# Shaping a nanobody against 2,3,4,5-tetrahydropyridine-2,6-dicarboxylate N-acetyltransferase

The target is 2,3,4,5-tetrahydropyridine-2,6-dicarboxylate N-acetyltransferase from Bacillota.

Target sequence: MIRKFERYIPDIDKSCFVVDNAEVIGKVKLCKNVNIWFGAVLRGDVSNIYVGKGSNIQDNCTVHTGEKSPAEIGEYVTVGHNAVIHGAKIGDNSLIGMGSIILDNAEIGSESIIGAGSLVTKNKKIPSGVLCMGSPAKVIRKLTLEEKKSLRRSAEDYIERAKNYSEY

Starting nanobody, numbered sequentially along the chain: EVQLVESGGGLVQPGGSLTLSCAASGSIEIFWFMAWYRQAPGKKRELVAGIFSDGTTFYMDSVKGRFTISRDNAKNSVYLQMNSLRAEDTAVYYCAAQTLRDLPKEYWGQGTLVTVSS

Structure prediction before any mutation:
Amino acid sequence: MIRKFERYIPDIDKSCFVVDNAEVIGKVKLCKNVNIWFGAVLRGDVSNIYVGKGSNIQDNCTVHTGEKSPAEIGEYVTVGHNAVIHGAKIGDNSLIGMGSIILDNAEIGSESIIGAGSLVTKNKKIPSGVLCMGSPAKVIRKLTLEEKKSLRRSAEDYIERAKNYSEY
Amino acid sequence: EVQLVESGGGLVQPGGSLTLSCAASGSIEIFWFMAWYRQAPGKKRELVAGIFSDGTTFYMDSVKGRFTISRDNAKNSVYLQMNSLRAEDTAVYYCAAQTLRDLPKEYWGQGTLVTVSS
Repeated sequence: MIRKFERYIPDIDKSCFVVDNAEVIGKVKLCKNVNIWFGAVLRGDVSNIYVGKGSNIQDNCTVHTGEKSPAEIGEYVTVGHNAVIHGAKIGDNSLIGMGSIILDNAEIGSESIIGAGSLVTKNKKIPSGVLCMGSPAKVIRKLTLEEKKSLRRSAEDYIERAKNYSEY
Repeated sequence: EVQLVESGGGLVQPGGSLTLSCAASGSIEIFWFMAWYRQAPGKKRELVAGIFSDGTTFYMDSVKGRFTISRDNAKNSVYLQMNSLRAEDTAVYYCAAQTLRDLPKEYWGQGTLVTVSS
């Protein structure tokens, strides 16, 4: 369901895929080819939620915000199942592993992986190009070239998957 | 479809050791990350230890130095050596695996119970 909140209506590019049982509310902008999957909730009733082109928000993800902490998801970002993005900035081509929790004013650099089940605490700044994991999350190592290539490919695969769902 | 089957759980005294095994029904070389998770009653499932395809390992702080994860691609198996066990290590332990490329997929075993008590 796409819902207004007060005078704010979600700004959703016509190319986006938003499944029927996802909830997209209020101060939300979804750019080209964004795809929002089953049971995801993007609740823009405090500050703004921005999702850059080609990004996917997978099943049962929650995106919410604080008054001074908007959610800013970059281009070609993969947000894995059951992740929570609360008032954080995610750099382009990054992957948020399933079940991870990213808290207010955390910043994830571009081309980075947050491993499954990780907790990125408030105000934490994760560099670009790294593998980060744990609760609380710590940088483990730099990504390999193959891992970096896989990040963009993962996002592109979800765009194609969304087209298949739309055509049926 | 690759299936994961855990074994090696049981009852052990504090300070004791167990080796958990996770046998895959097919090649594990397709997995970017394989891991052991655990869930105690009334708690969320938590990552205990993981091993990436390049051999890099990760451990939660409370098990570092006591637990060792390893993988054997020839045997299609992942192991968790658990030493110096404590009561707080009591949980159901799950083997999990993930691919990173194309249609990221996760696989889970059914779990094996570890009880640490006198």

Every structure and every effect on binding described here is a computational prediction, not a measurement.

## CDR2 and CDR3

The first mutant changes the nanobody from D to G at position 54, D to R at position 102 and L to D at position 103. It ranks far lower, so the starting sequence remains the working design.

Originally, binder D54 forms a salt bridge with target R141, binder D102 lies near the like charge of target D157, and binder L103 rests against target R161. The mutant cannot be placed reliably. Giving up the salt bridge may be costly, but the three effects cannot be separated.

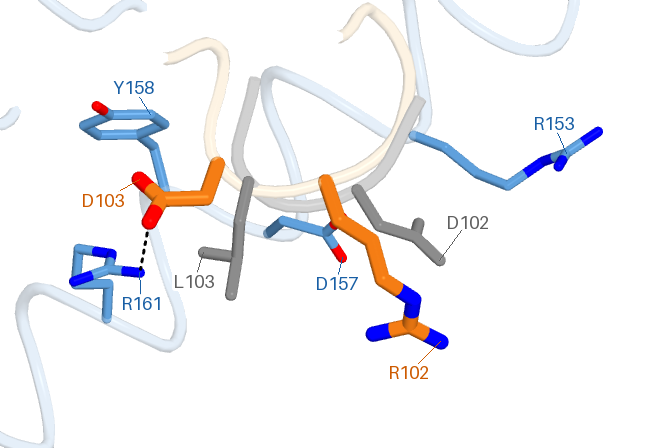
L to D at position 103 and D to R at position 102 beside target R153, D157, Y158 and R161, with old side chains gray, new ones orange and target residues blue. These views use one predicted model apiece and draw its polar contacts as dashes; only those that persist from model to model count as bonds in the text.

The next mutant combines F to L at position 52, D to E at position 102 and L to D at position 103. This set is predicted to be very harmful and is dropped.

Binder F52 lies against the hydrophobic target residues L131 and M133, while the mutant's contacts are uncertain. Keeping one acid near target D157 and adding another next to it could increase repulsion, though no single replacement can be blamed.

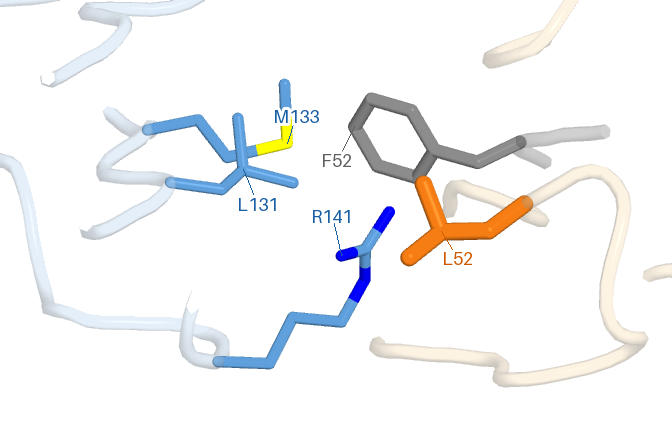
F to L at position 52, with target L131, M133 and R141.

Replacing K with Y at position 105 is expected to enhance affinity, and this mutant becomes the working design.

The lysine has no stable partner, and the tyrosine only grazes target M98, but the nanobody shifts on the target. Binder L103 gains a backbone hydrogen bond to target S154, and binder P104 meets target T78 and G80. In exchange, binder L100 leaves target I113 and L103 leaves target R161. The benefit seems to come more from reseating the loop than from the ring's own contact.

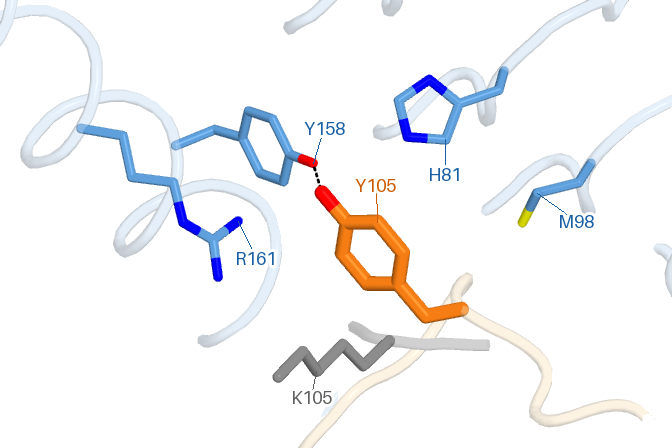
K to Y at position 105, with target H81, M98, Y158 and R161.

Next come T to S at position 56, L to Y at position 100 and P to E at position 104. Together they rank far below the working design and are not kept.

Beforehand, binder T56 touches target R141, binder L100 lies along target helix residues E146, E147 and S150, and binder P104 nestles against target T78, G80, L95 and M98. No dependable arrangement emerges afterward. A bulkier ring might crowd the helix, or removing proline might loosen the loop.

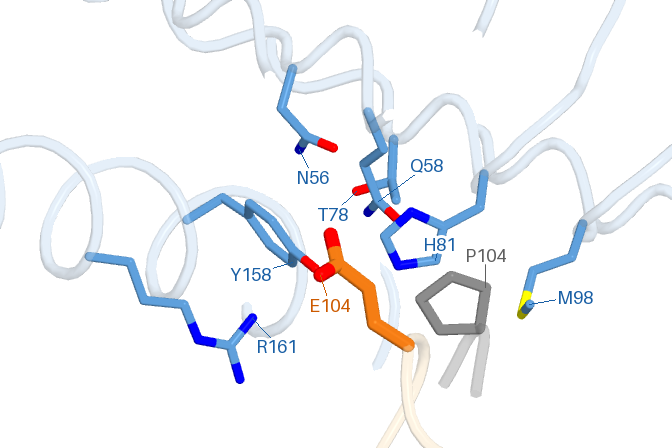
P to E at position 104, overlaid on the earlier design's pose, with target Q58, T78, M98 and Y158.

Another mutant carries F to Y at position 52, L to I at position 100 and Y to I at position 105. It is expected to reduce affinity sharply, leaving the working design unchanged.

It adds a hydroxyl near target L131 and M133, alters the branching against the target helix, and removes the tyrosine near target M98. Any of these could matter, and the modelled complex is too uncertain to say which.

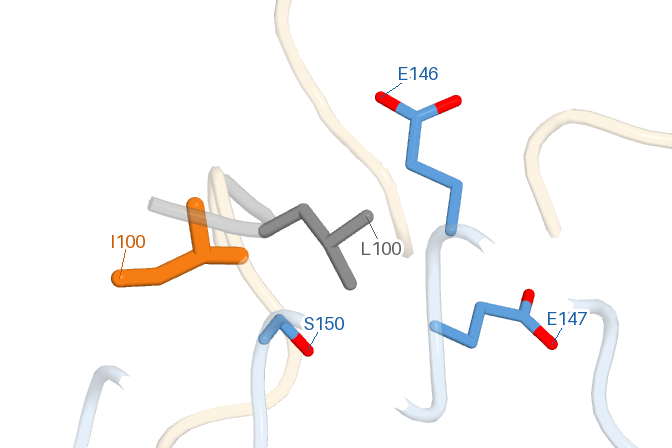
L to I at position 100, overlaid on the earlier design's pose, with target E146, E147 and S150.

## CDR1 and CDR2 around target L131 and M133

On its own, F to L at position 52 is predicted to be helpful, and it joins the working design.

The leucine keeps target L131 and trades target M133 for R141, so a smaller hydrophobic side chain may fit this spot better. The gain comes even though binder K64 now approaches the like charge of target K138. This replacement was also part of the second mutant, on a slightly different background: a poor combination does not condemn each of its members.

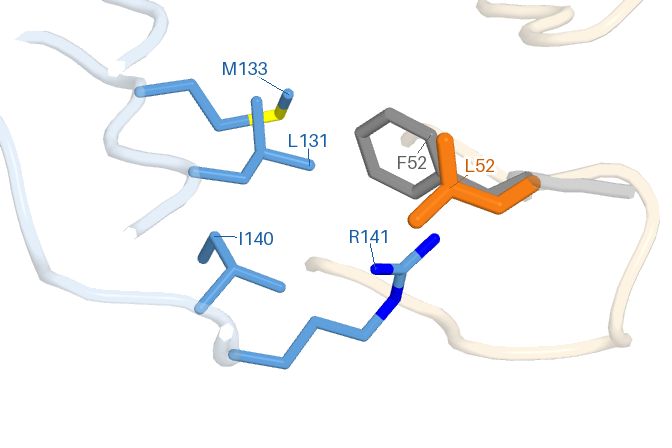
F to L at position 52, with target L131, M133, I140 and R141.

The following mutant has F to P at position 33, D to E at position 54 and F to Y at position 58. It ranks much lower and is set aside.

In the working design, binder F33 and F58 both contact target M133, F58 also reaches target I140, and binder D54 pairs with target R141. The mutant gives no trustworthy contacts to compare. Proline removes a ring and a backbone hydrogen bond donor, and glutamate lengthens the salt-bridging side chain, but neither is isolated as the cause.

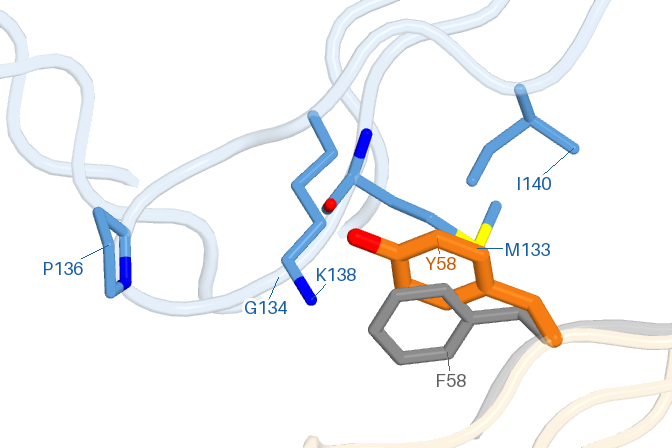
F to Y at position 58, overlaid on the earlier design's pose, with target M133, G134, K138 and I140.

Changing W to L at position 32 is predicted to be very harmful, so the tryptophan stays.

Its broad ring spans target I113, L131 and E147 and donates a hydrogen bond to E147. Leucine still touches E147 but loses the bond and both hydrophobic partners. A new contact between binder L103 and target S150 apparently does not compensate. The position seems to need tryptophan's reach, its polar NH, or both.

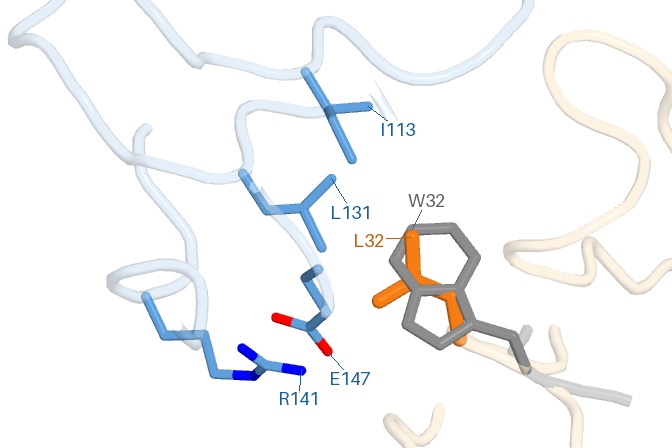
W to L at position 32, with target I113, L131, R141 and E147.

## CDR3 and the surrounding loops

One mutant brings together L to D at position 52, L to N at position 103 and P to H at position 104. It is expected to reduce affinity greatly and is discarded.

In the working design, binder L52 contacts target L131 and R141, binder L103 makes its backbone bond to target S154, and binder P104 sits among target Q58, T78, G80 and L95. The mutant finds no convincing placement. Making three nonpolar side chains polar plausibly disrupts their packing.

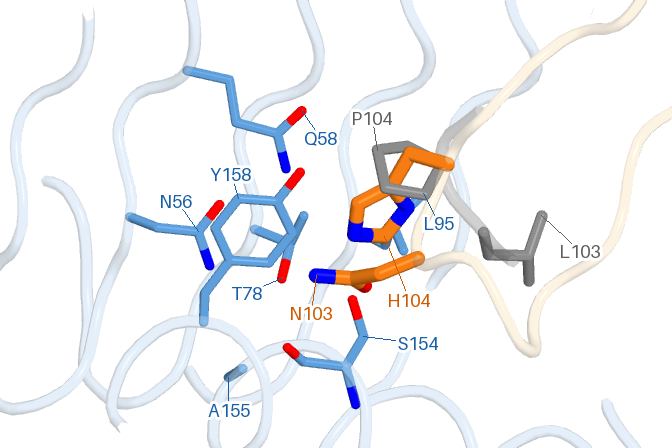
P to H at position 104 and L to N at position 103, overlaid on the earlier design's pose, with target Q58, T78, L95 and S154.

With only L to V at position 103, the nanobody ranks far lower, and the working design keeps its leucine.

Valine could in principle make the same backbone bond to target S154, yet its binding geometry is unresolved, so the contacts do not explain the drop. One possibility is that branching next to the backbone disfavors the loop's bound shape.

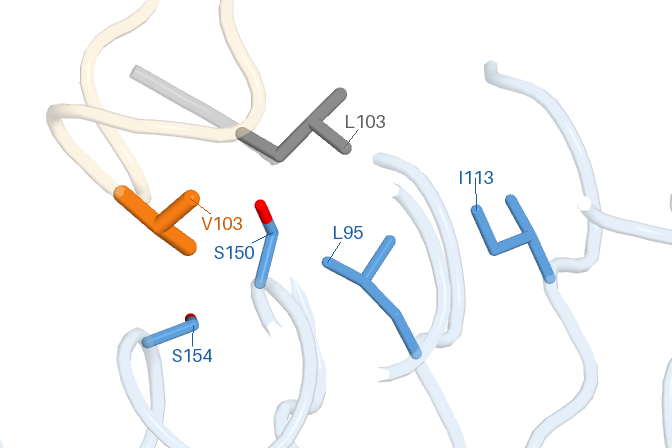
L to V at position 103, with target L95, I113, S150 and S154.

The replacement of E to A at position 106 is predicted to be helpful and is carried forward.

The glutamate only brushes target M98 and A116. Alanine retains a light touch on M98, while binder framework residue Y37 comes to rest on target A116. Removing a charge from these nonpolar surroundings may let the surfaces settle together.

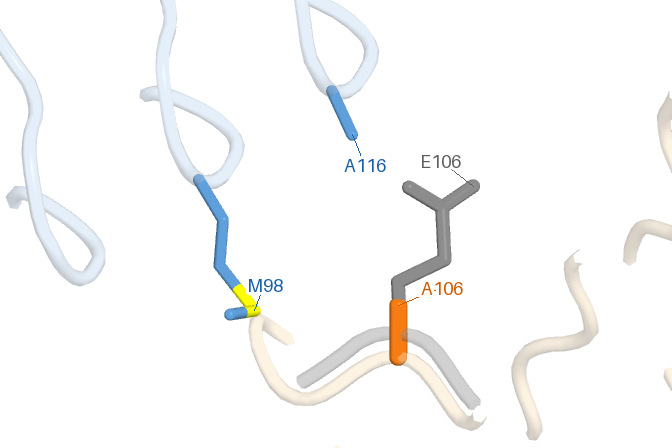
E to A at position 106, with target M98 and A116.

The next mutant combines I to T at position 28, F to Y at position 58 and A to M at position 106. It ranks higher, and all three enter the working design.

Position 28 has no lasting contact before or after. Binder Y58 keeps target M133, G134 and I140 and adds K138. Binder M106 skims target M98 and A116, and binder L103 now meets target L95. The broader contact may explain the gain, but no one replacement can claim it.

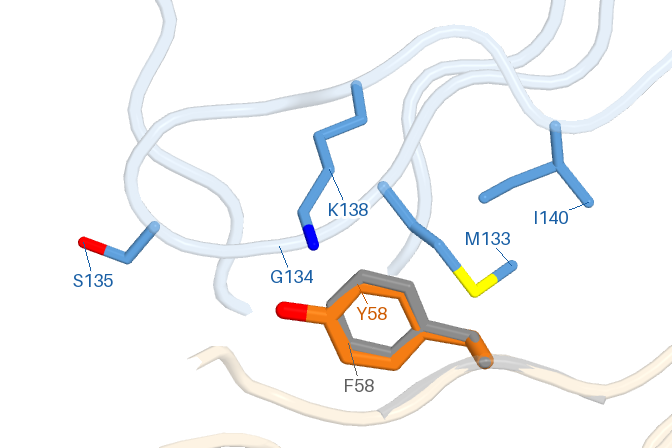
F to Y at position 58, with target M133, G134, K138 and I140.

Changing P to D at position 104 is predicted to be harmless but no improvement, so proline remains.

Where proline contacts target Q58, T78, G80 and L95, aspartate touches and hydrogen bonds to target Q58 and Y158. Binder L103 gains target S150 but loses its backbone bond to target S154. These gains and losses appear to cancel.

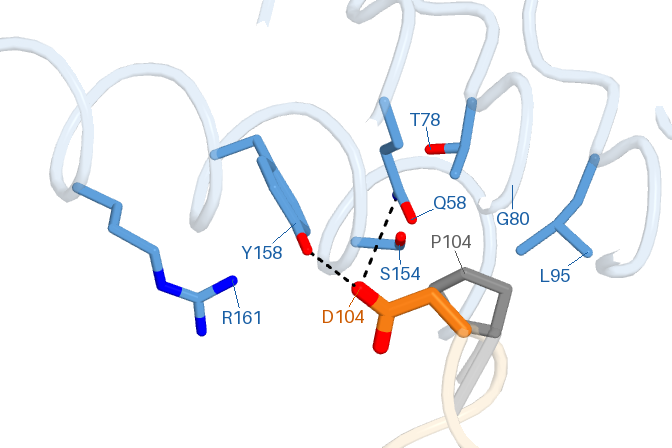
P to D at position 104, with target Q58, T78, G80, L95, S154 and Y158.

A mutant with P to T at position 104 ranks about level with the working design and is not adopted.

Threonine also lies against target Q58 and Y158, without aspartate's hydrogen bonds, and the bond from binder L103 to target S154 again disappears. This suggests that small side chains have more than one way to fit here, and that this backbone bond is dispensable.

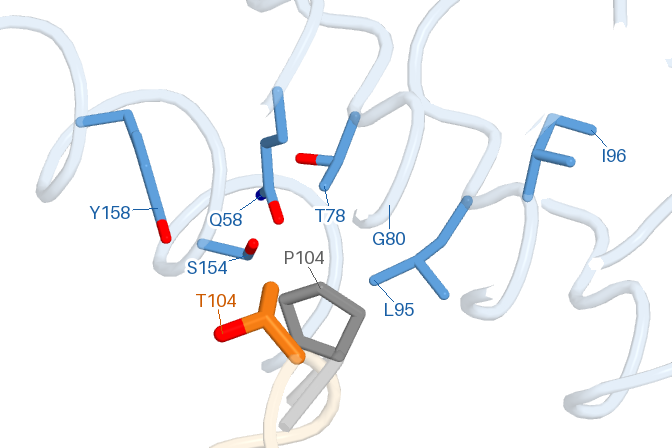
P to T at position 104, with target Q58, T78, G80, L95, S154 and Y158.

Going from L to E at position 103 is expected to reduce affinity, so leucine is retained.

Glutamate preserves the contact with target L95 and the backbone bond to target S154, and even adds a hydrogen bond to target S150. The contacts alone do not account for the loss. Stripping water from a charge beside L95 may cost more than the new bond returns.

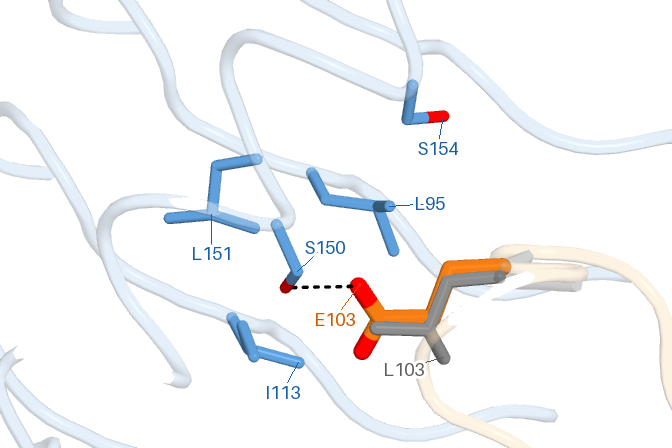
L to E at position 103, with target L95, I113, S150, L151 and S154.

## The edge of CDR2

A change of Y to R at position 59 is predicted to be harmless, with no clear benefit, and the working design stands.

The tyrosine makes only glancing contact with target K138, and arginine finds no consistent partner. This side chain probably contributes little to the interface.

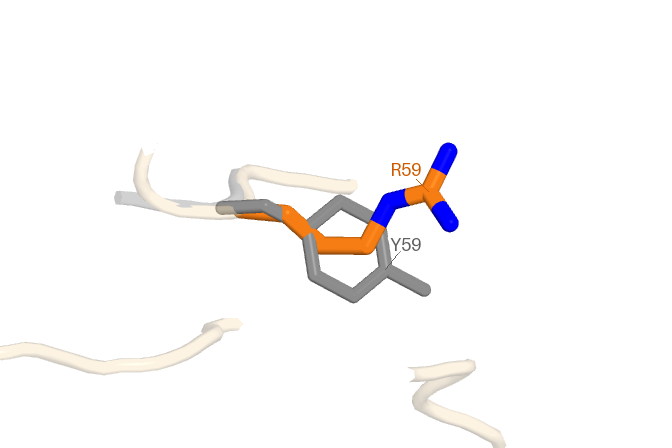
Y to R at position 59, with no target residue near enough to draw.

## The whole interface

The best design ranks far higher than the start. It carries I to T at position 28, F to L at position 52, F to Y at position 58, K to Y at position 105 and E to M at position 106.

Its sequence: EVQLVESGGGLVQPGGSLTLSCAASGSTEIFWFMAWYRQAPGKKRELVAGILSDGTTYYMDSVKGRFTISRDNAKNSVYLQMNSLRAEDTAVYYCAAQTLRDLPYMYWGQGTLVTVSS

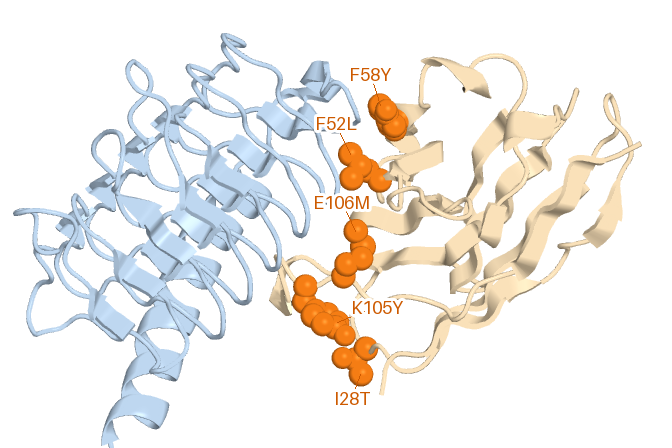
The final complex, with the target pale blue, the binder pale orange and side chains that differ from the start as orange spheres.

The predictions favor hydrophobic and aromatic coverage of target I113, L131, M133 and I140, supplied by binder W32, F33, L47, L52 and Y58. Single replacements support leucine at 52 and tryptophan at 32, which also hydrogen bonds to target E147. Around this patch, binder D54 and D61 form salt bridges with target R141 and K138 respectively, and binder Y37 hydrogen bonds to the backbone of target A116, though none of these is tested alone.

In CDR3, the favored design has L100 against the target helix, leucine at 103 beside target L95, tyrosine at 105 and an uncharged side chain at 106. Position 104 accepts proline, aspartate or threonine. The clearest things to avoid are shrinking W32 to leucine and placing valine or glutamate at 103. Changing several well-seated contact residues at once is also consistently predicted to be harmful.